# Fitting a nanobody to DNA polymerase III subunit chi

A phenylalanine sits on a helix of DNA polymerase III subunit chi from Echinimonadaceae, with acidic residues on one side and proline-rich loops on the other. This mixed surface is the site for our nanobody.

The target: MAASAHFVLMDQGNDEEQTEGSAPFALAAHLQLAATLCINYQQRGLKLHVLVDSAEQAEFIDDQLFAAPLEQFVPHAQSQFAPRYGAPVMISTSEPTNFVPLLINLSAKGPSNTVKCRHILDLVPTQTDLKQQARDRYRLYQSYGLAPTTGSEQQLPAFN

The starting nanobody: EVQLVESGGGLVQPGGSLRLSCTTSTSISDILRMGWYRQAPGKQRELVASILINGKTRYADSMKGRFTISRDNARNTVFLEMNNLTTEDTAVYYCNADAVGRGVDVANYWGQGTQVTVSS

The predicted pose of the binder on its target:
Amino acid sequence: MAASAHFVLMDQGNDEEQTEGSAPFALAAHLQLAATLCINYQQRGLKLHVLVDSAEQAEFIDDQLFAAPLEQFVPHAQSQFAPRYGAPVMISTSEPTNFVPLLINLSAKGPSNTVKCRHILDLVPTQTDLKQQARDRYRLYQSYGLAPTTGSEQQLPAFN
Amino acid sequence: EVQLVESGGGLVQPGGSLRLSCTTSTSISDILRMGWYRQAPGKQRELVASILINGKTRYADSMKGRFTISRDNARNTVFLEMNNLTTEDTAVYYCNADAVGRGVDVANYWGQGTQVTVSS
């Protein structure tokens, strides 16, 4: 179903102030980057789905998008509040029910082989446990028949 | 295709209260964000209050504590309750909405505005 998977290697400096002893620190940096990616890709005209593991993660992304200046409102909705036709940025603990060009994965297990998206964008945090989870997803995407790529935060794909 | 109709404006004494209403022509559950803006003569239009589809609200700093935005989904209506009004609150108040249509297209809509005048 997906045509590509790309992993963003998070910058060492972004995680290091938060890496000591706490998954919540690593999780916050991880989610902040995802929110920034949502804003950037939505501004390029892409519709996207953010796949998270929990209501707390969904609320964090929602809050980051809501905090943007009102003149720059990023149209978004969590799935339980979604309008009839959805929103350009959907946030959910479940995979998209309708096809989307871009899925940003924040779930530990990753999306299924049948996920309704063209491109998967994933993250590799520097925290040891989260990095290992990203390696496991990398192998999972390979088992789907994808050839995942990696790049820095400065090497983001255009997803044409 | 979405029409917004404001009501509830008028003349009120300083210290008084008013409740503005904005009724939408579409289900409010298809609207990602609604907001109230105001424009006084010779001034730029400014945010007063905003409410998201999930119920979160945001207020301009100068309005906090005096104004409350709320909604009634069954009546497709958003309200602005204004208390302790002063002459500086005199303005045209506009309803604004971001609604989602087919193809997941978002469009922004404005009402025609309702005049609020605070005068002794």

That phenylalanine is target Phe66, and it faces the nanobody's second binding loop, CDR2, while CDR1 and CDR3 meet the target's loops. Numbering is sequential along each chain, with no antibody scheme applied.

Each step makes one substitution in the parent sequence, the best nanobody so far. All structures and binding effects are computed rather than measured, so they may be mistaken.

## 1. Does position 104 need a side chain?

Val104 to Gly leaves predicted binding essentially unchanged, and the parent keeps valine. In CDR3, valine rests against target Lys47, Ala87 and Pro88. Glycine instead makes a backbone hydrogen bond to that lysine, which may offset the lost packing.

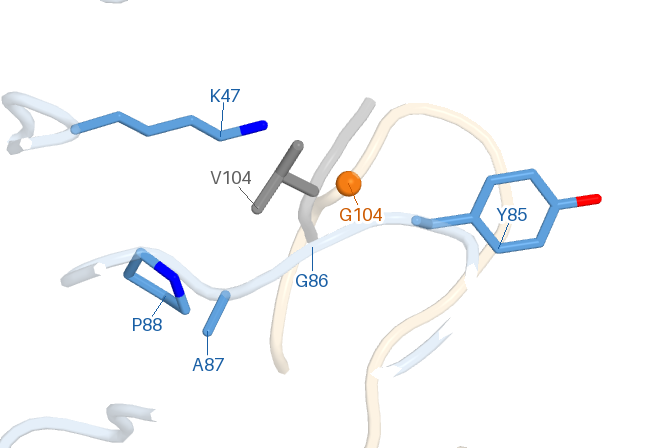
Val104 to Gly near target Lys47, Ala87 and Pro88, with the old side chain gray, the new residue orange and the target blue. Each close-up shows one of several predicted models, with close polar atoms joined by dashes; the text counts only contacts that most of the models share.

## 2. What does valine do at position 58?

Arg58 to Val sharply reduces predicted binding. The CDR2 arginine lies against target Phe66 and hydrogen-bonds to the backbone of Phe66 and Ala68. The variant cannot be placed reliably, perhaps because valine has neither the reach nor a side-chain donor.

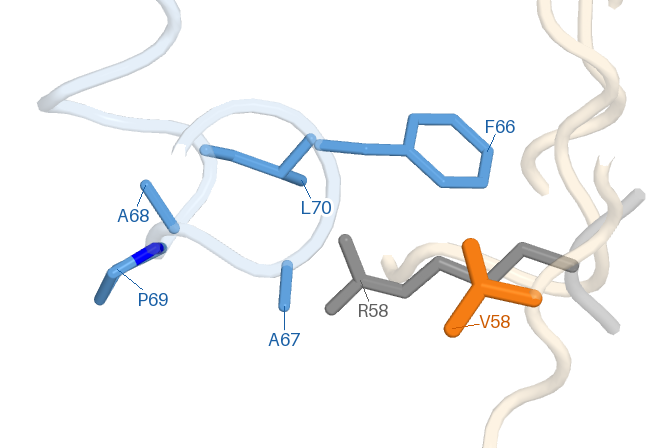
Arg58 to Val beside target Phe66, Ala67 and Ala68.

## 3. Does arginine suit position 54?

With Asn54 to Arg, predicted binding is greatly reduced. This CDR2 asparagine hydrogen-bonds to target Asp62 and touches Phe81. Arginine yields no dependable complex despite the nearby acids, suggesting that space is limited.

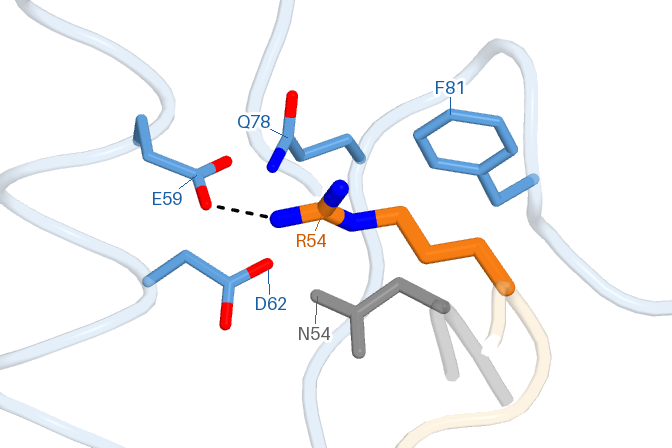
Asn54 to Arg near target Glu59, Asp62 and Phe81.

## 4. Can histidine stand in at position 98?

Asp98 to His leaves predicted binding about the same, so aspartate stays. Both side chains meet target Phe73 from CDR3, and the negative charge appears dispensable.

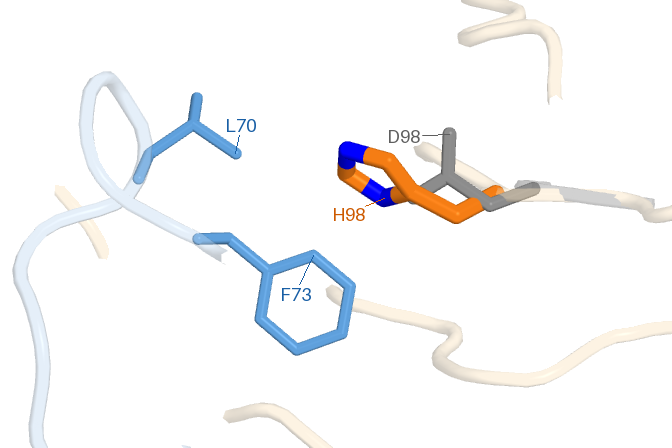
Asp98 to His with target Leu70 and Phe73.

## 5. What about a longer acid there?

Asp98 to Glu reduces predicted binding severely. Aspartate sits against target Phe73, whereas glutamate gives no trustworthy arrangement. The charge is the same, so the longer, more flexible chain is the likely problem.

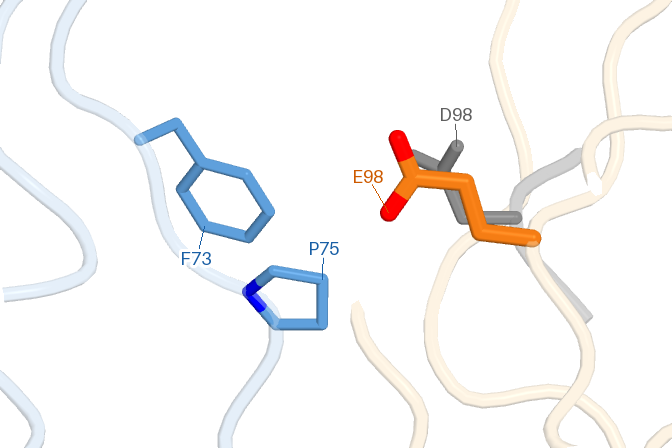
Asp98 to Glu beside target Phe73 and Pro75.

## 6. Can methionine replace leucine at position 32?

Predicted binding falls steeply with Leu32 to Met. The CDR1 leucine nestles among target Phe73, Pro75, Pro83 and Ala87. Methionine is also hydrophobic, yet the variant's placement is uncertain, hinting that leucine's branched shape matters.

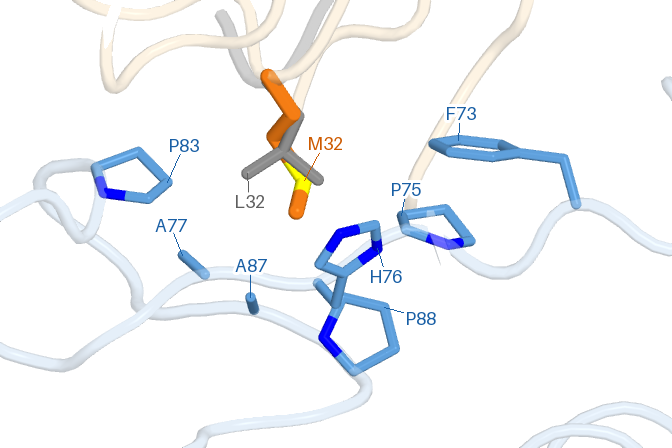
Leu32 to Met among target Phe73, Pro75, Pro83 and Ala87.

## 7. Can position 52 be polar?

Leu52 to Asn makes little difference to predicted binding and is not kept. Leucine touches target Phe66 and Phe73 from CDR2, while asparagine retains only Phe66. Nanobody Arg33 and Ser50 gain contact with that ring, possibly compensating, although Lys56 and Arg58 lose some polar contacts.

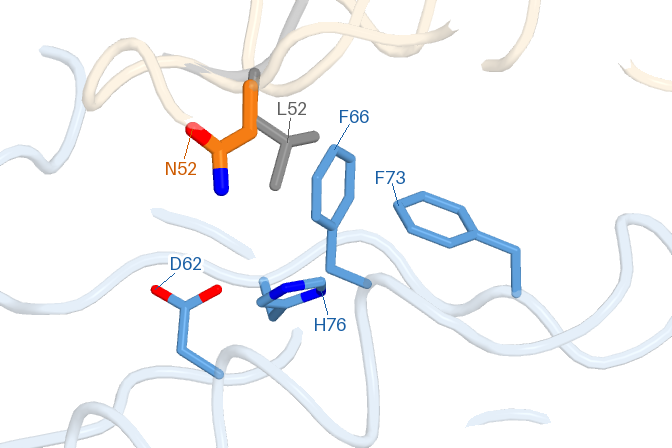
Leu52 to Asn near target Phe66, Phe73 and His76.

## 8. How does a ring fare at position 54?

Asn54 to Phe strongly reduces predicted binding. A ring cannot reproduce asparagine's hydrogen bond to target Asp62, though it could in principle stack with Phe81. No reliable complex emerges, and as with arginine, bulk is a plausible cause.

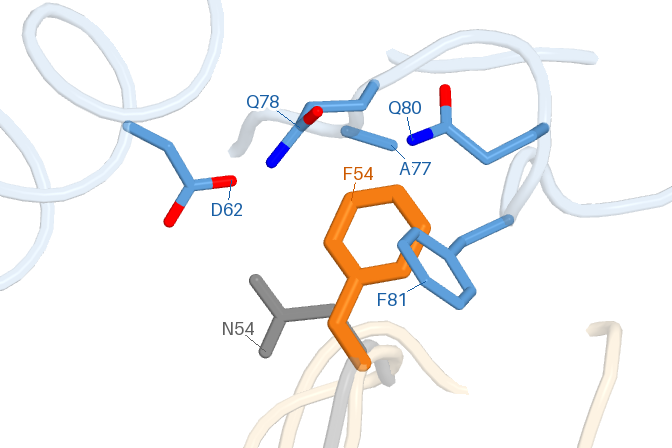
Asn54 to Phe, overlaid on the parent's pose, near target Asp62, Gln78 and Phe81.

## 9. What happens without the charge at position 30?

Asp30 to Ser brings a large reduction in predicted binding. The CDR1 aspartate forms a salt bridge with target Arg84, whereas serine only grazes Pro83. CDR3 also loses its contacts with target Lys47, so the cost may extend beyond the bridge.

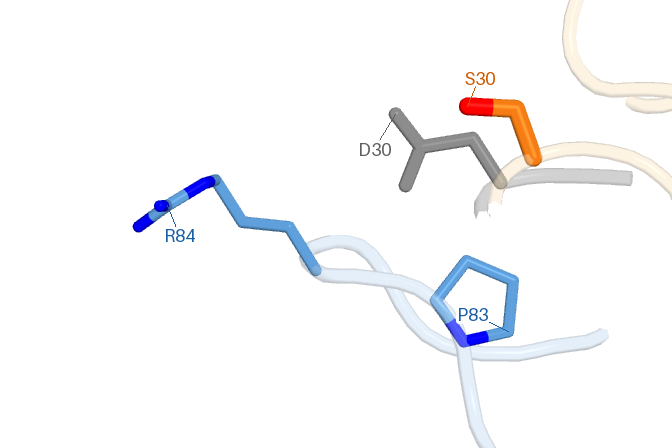
Asp30 to Ser beside target Pro83 and Arg84.

## 10. What does serine do at position 54?

Asn54 to Ser improves predicted binding and enters the parent sequence. Serine gives up the hydrogen bond to target Asp62 but still touches Phe81. Nanobody Ser50 now meets target Phe66, and nanobody Arg58 meets target Ala67. A smaller residue may let CDR2 settle against the helix, consistent with the results for arginine and phenylalanine.

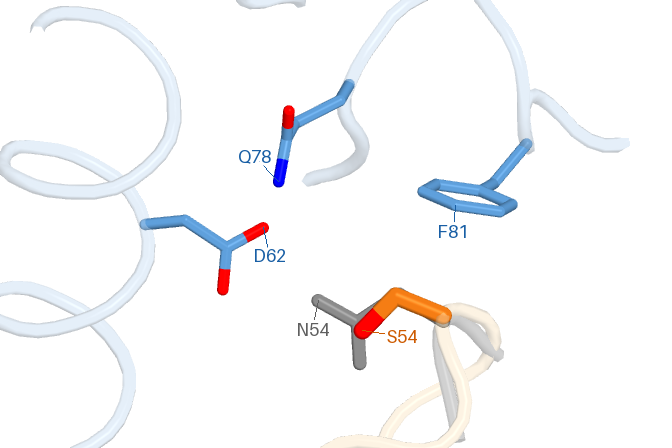
Asn54 to Ser with target Asp62, Gln78 and Phe81.

## 11. Does an aromatic residue suit position 58?

Arg58 to Phe reduces predicted binding relative to the new parent. The ring still lies against target Phe66 but cannot hydrogen-bond to its backbone. Packing alone seems to be an incomplete replacement.

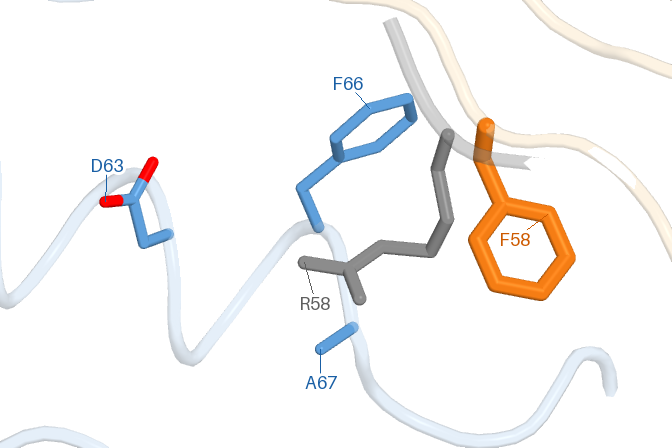
Arg58 to Phe near target Asp63, Phe66 and Ala67.

## 12. How does tyrosine fare at position 98?

Predicted binding is reduced by Asp98 to Tyr. Contact with target Phe73 persists, but nanobody Asp30 loses its salt bridge and CDR3 rearranges its contacts around target Tyr85 and Ala87. The large ring may nudge the loops out of position.

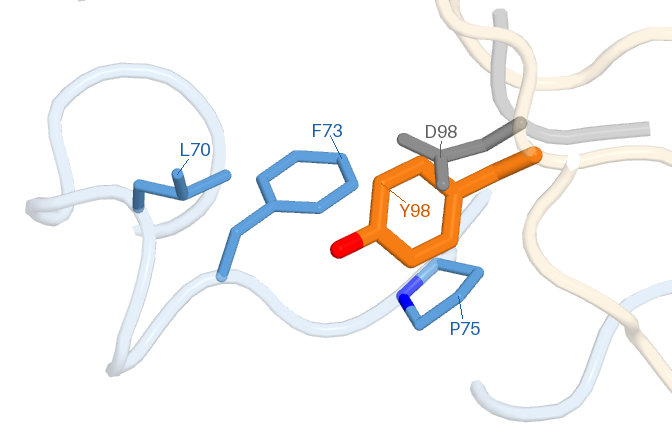
Asp98 to Tyr with target Leu70, Phe73 and Pro75.

## 13. And glutamine at the same spot?

Asp98 to Gln greatly reduces predicted binding. Glutamine still touches target Phe73, but nanobody Arg58 loses its hydrogen bond to the backbone of target Phe66. Glutamine and glutamate have similar outlines, which again suggests that shape matters more than charge.

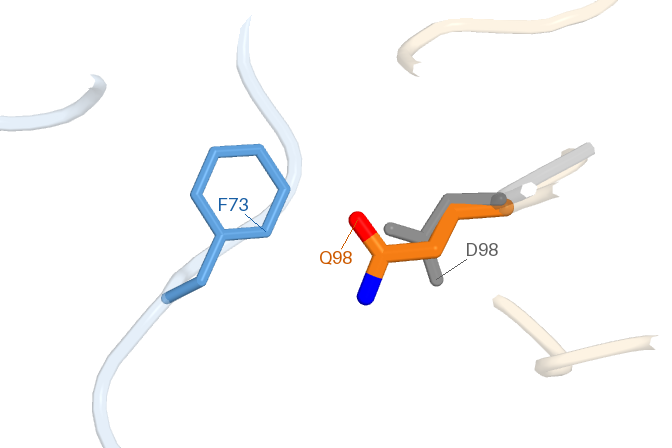
Asp98 to Gln beside target Phe73.

## 14. Can position 32 be smaller?

Leu32 to Ala reduces predicted binding. Leucine fits against target Pro75, Pro83 and Ala87, while alanine merely brushes the prolines, probably leaving this hydrophobic patch underfilled.

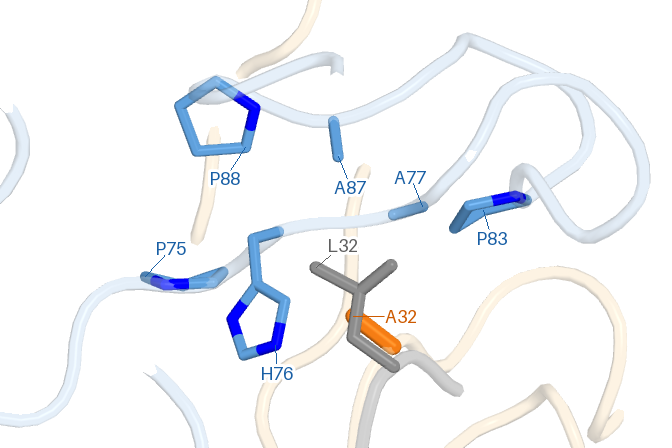
Leu32 to Ala among target Pro75, Pro83 and Ala87.

## 15. What if the charge at position 56 is reversed?

With Lys56 to Asp, predicted binding drops sharply. The CDR2 lysine forms salt bridges with target Glu59, Asp62 and Asp63 and leans on Phe66. Aspartate would be expected to repel those acids, and the variant has no convincing placement.

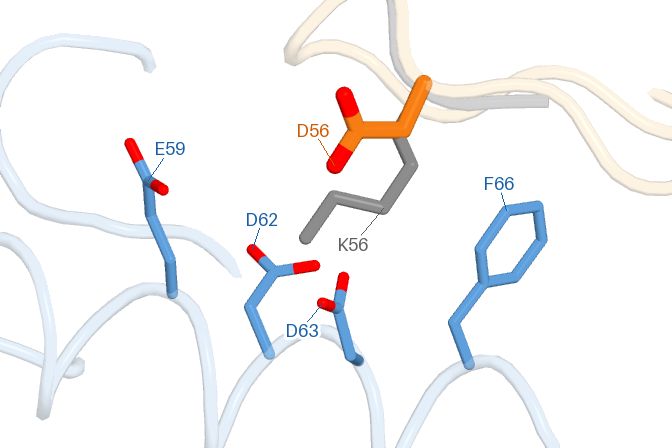
Lys56 to Asp near target Glu59, Asp62, Asp63 and Phe66.

## 16. Can lysine replace arginine at position 58?

Arg58 to Lys improves predicted binding and joins Ser54 in the parent sequence. Lysine keeps both the packing and the backbone hydrogen bond at target Phe66, while letting go of Ala67. Elsewhere, nanobody Asp98 gains contact with target Pro75, and nanobody Asp30 loses its salt bridge. These mixed changes do not clearly explain the gain.

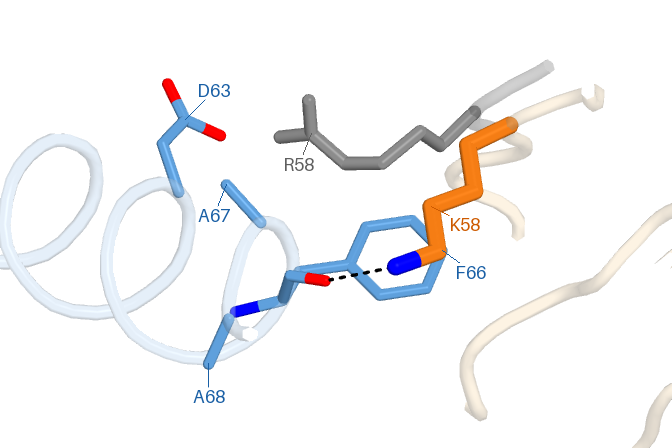
Arg58 to Lys beside target Phe66, Ala67 and Ala68.

## 17. Can position 33 be neutral?

Arg33 to Gln reduces predicted binding. Either CDR1 side chain rests on target Phe73, and no other contact changes, so the cause is unclear.

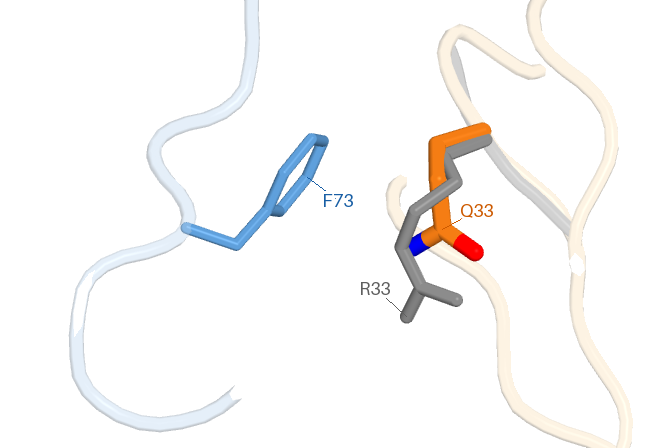
Arg33 to Gln next to target Phe73.

## 18. What does a side chain do at position 101?

Predicted binding is reduced with Gly101 to Thr. Neither residue touches the target consistently, so contacts offer no explanation. Glycine may permit a bend in CDR3 that threonine resists.

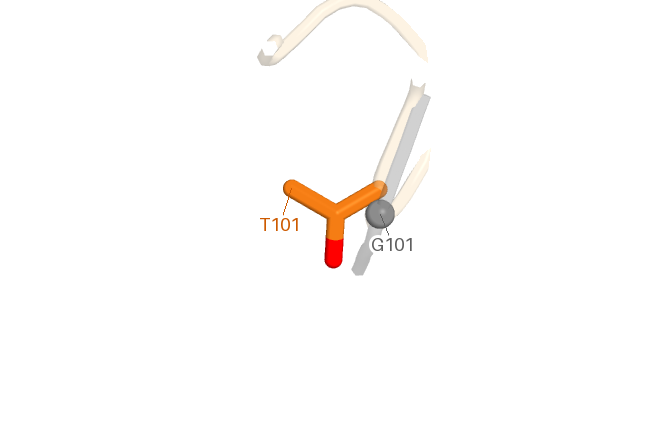
Gly101 to Thr, with no target residue near enough to draw.

## Where the sequence ends up

The best design carries Asn54 to Ser and Arg58 to Lys. Its predicted binding is greatly improved over the start, and its interface is modelled with confidence.

The final nanobody: EVQLVESGGGLVQPGGSLRLSCTTSTSISDILRMGWYRQAPGKQRELVASILISGKTKYADSMKGRFTISRDNARNTVFLEMNNLTTEDTAVYYCNADAVGRGVDVANYWGQGTQVTVSS

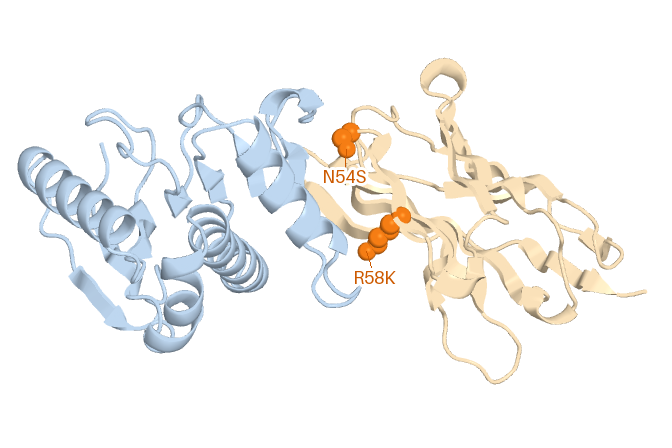
The final complex, with the target pale blue, the nanobody pale orange and its Ser54 and Lys58 side chains as orange spheres.

## What this target wants from a binder

Along the target's helix, the predictions favor long, positive side chains. Nanobody Lys56 pairs with the acidic cluster, and Lys58 both covers target Phe66 and hydrogen-bonds to its backbone. Position 54 does best with a small serine against target Phe81.

At the target's loops, shape appears to matter most. The predictions favor leucine at nanobody position 32 against the prolines, and aspartate or histidine at 98 against target Phe73. They also favor keeping nanobody Arg33, Gly101 and Asp30, although the last has no salt bridge in the final model. Positions 52 and 104 each tolerate the one substitution tried.

For predicted binding, the choices to avoid in the nanobody are an acid at 56, bulk at 54, a side chain that cannot donate a hydrogen bond at 58, methionine or alanine at 32, and glutamate, glutamine or tyrosine at 98.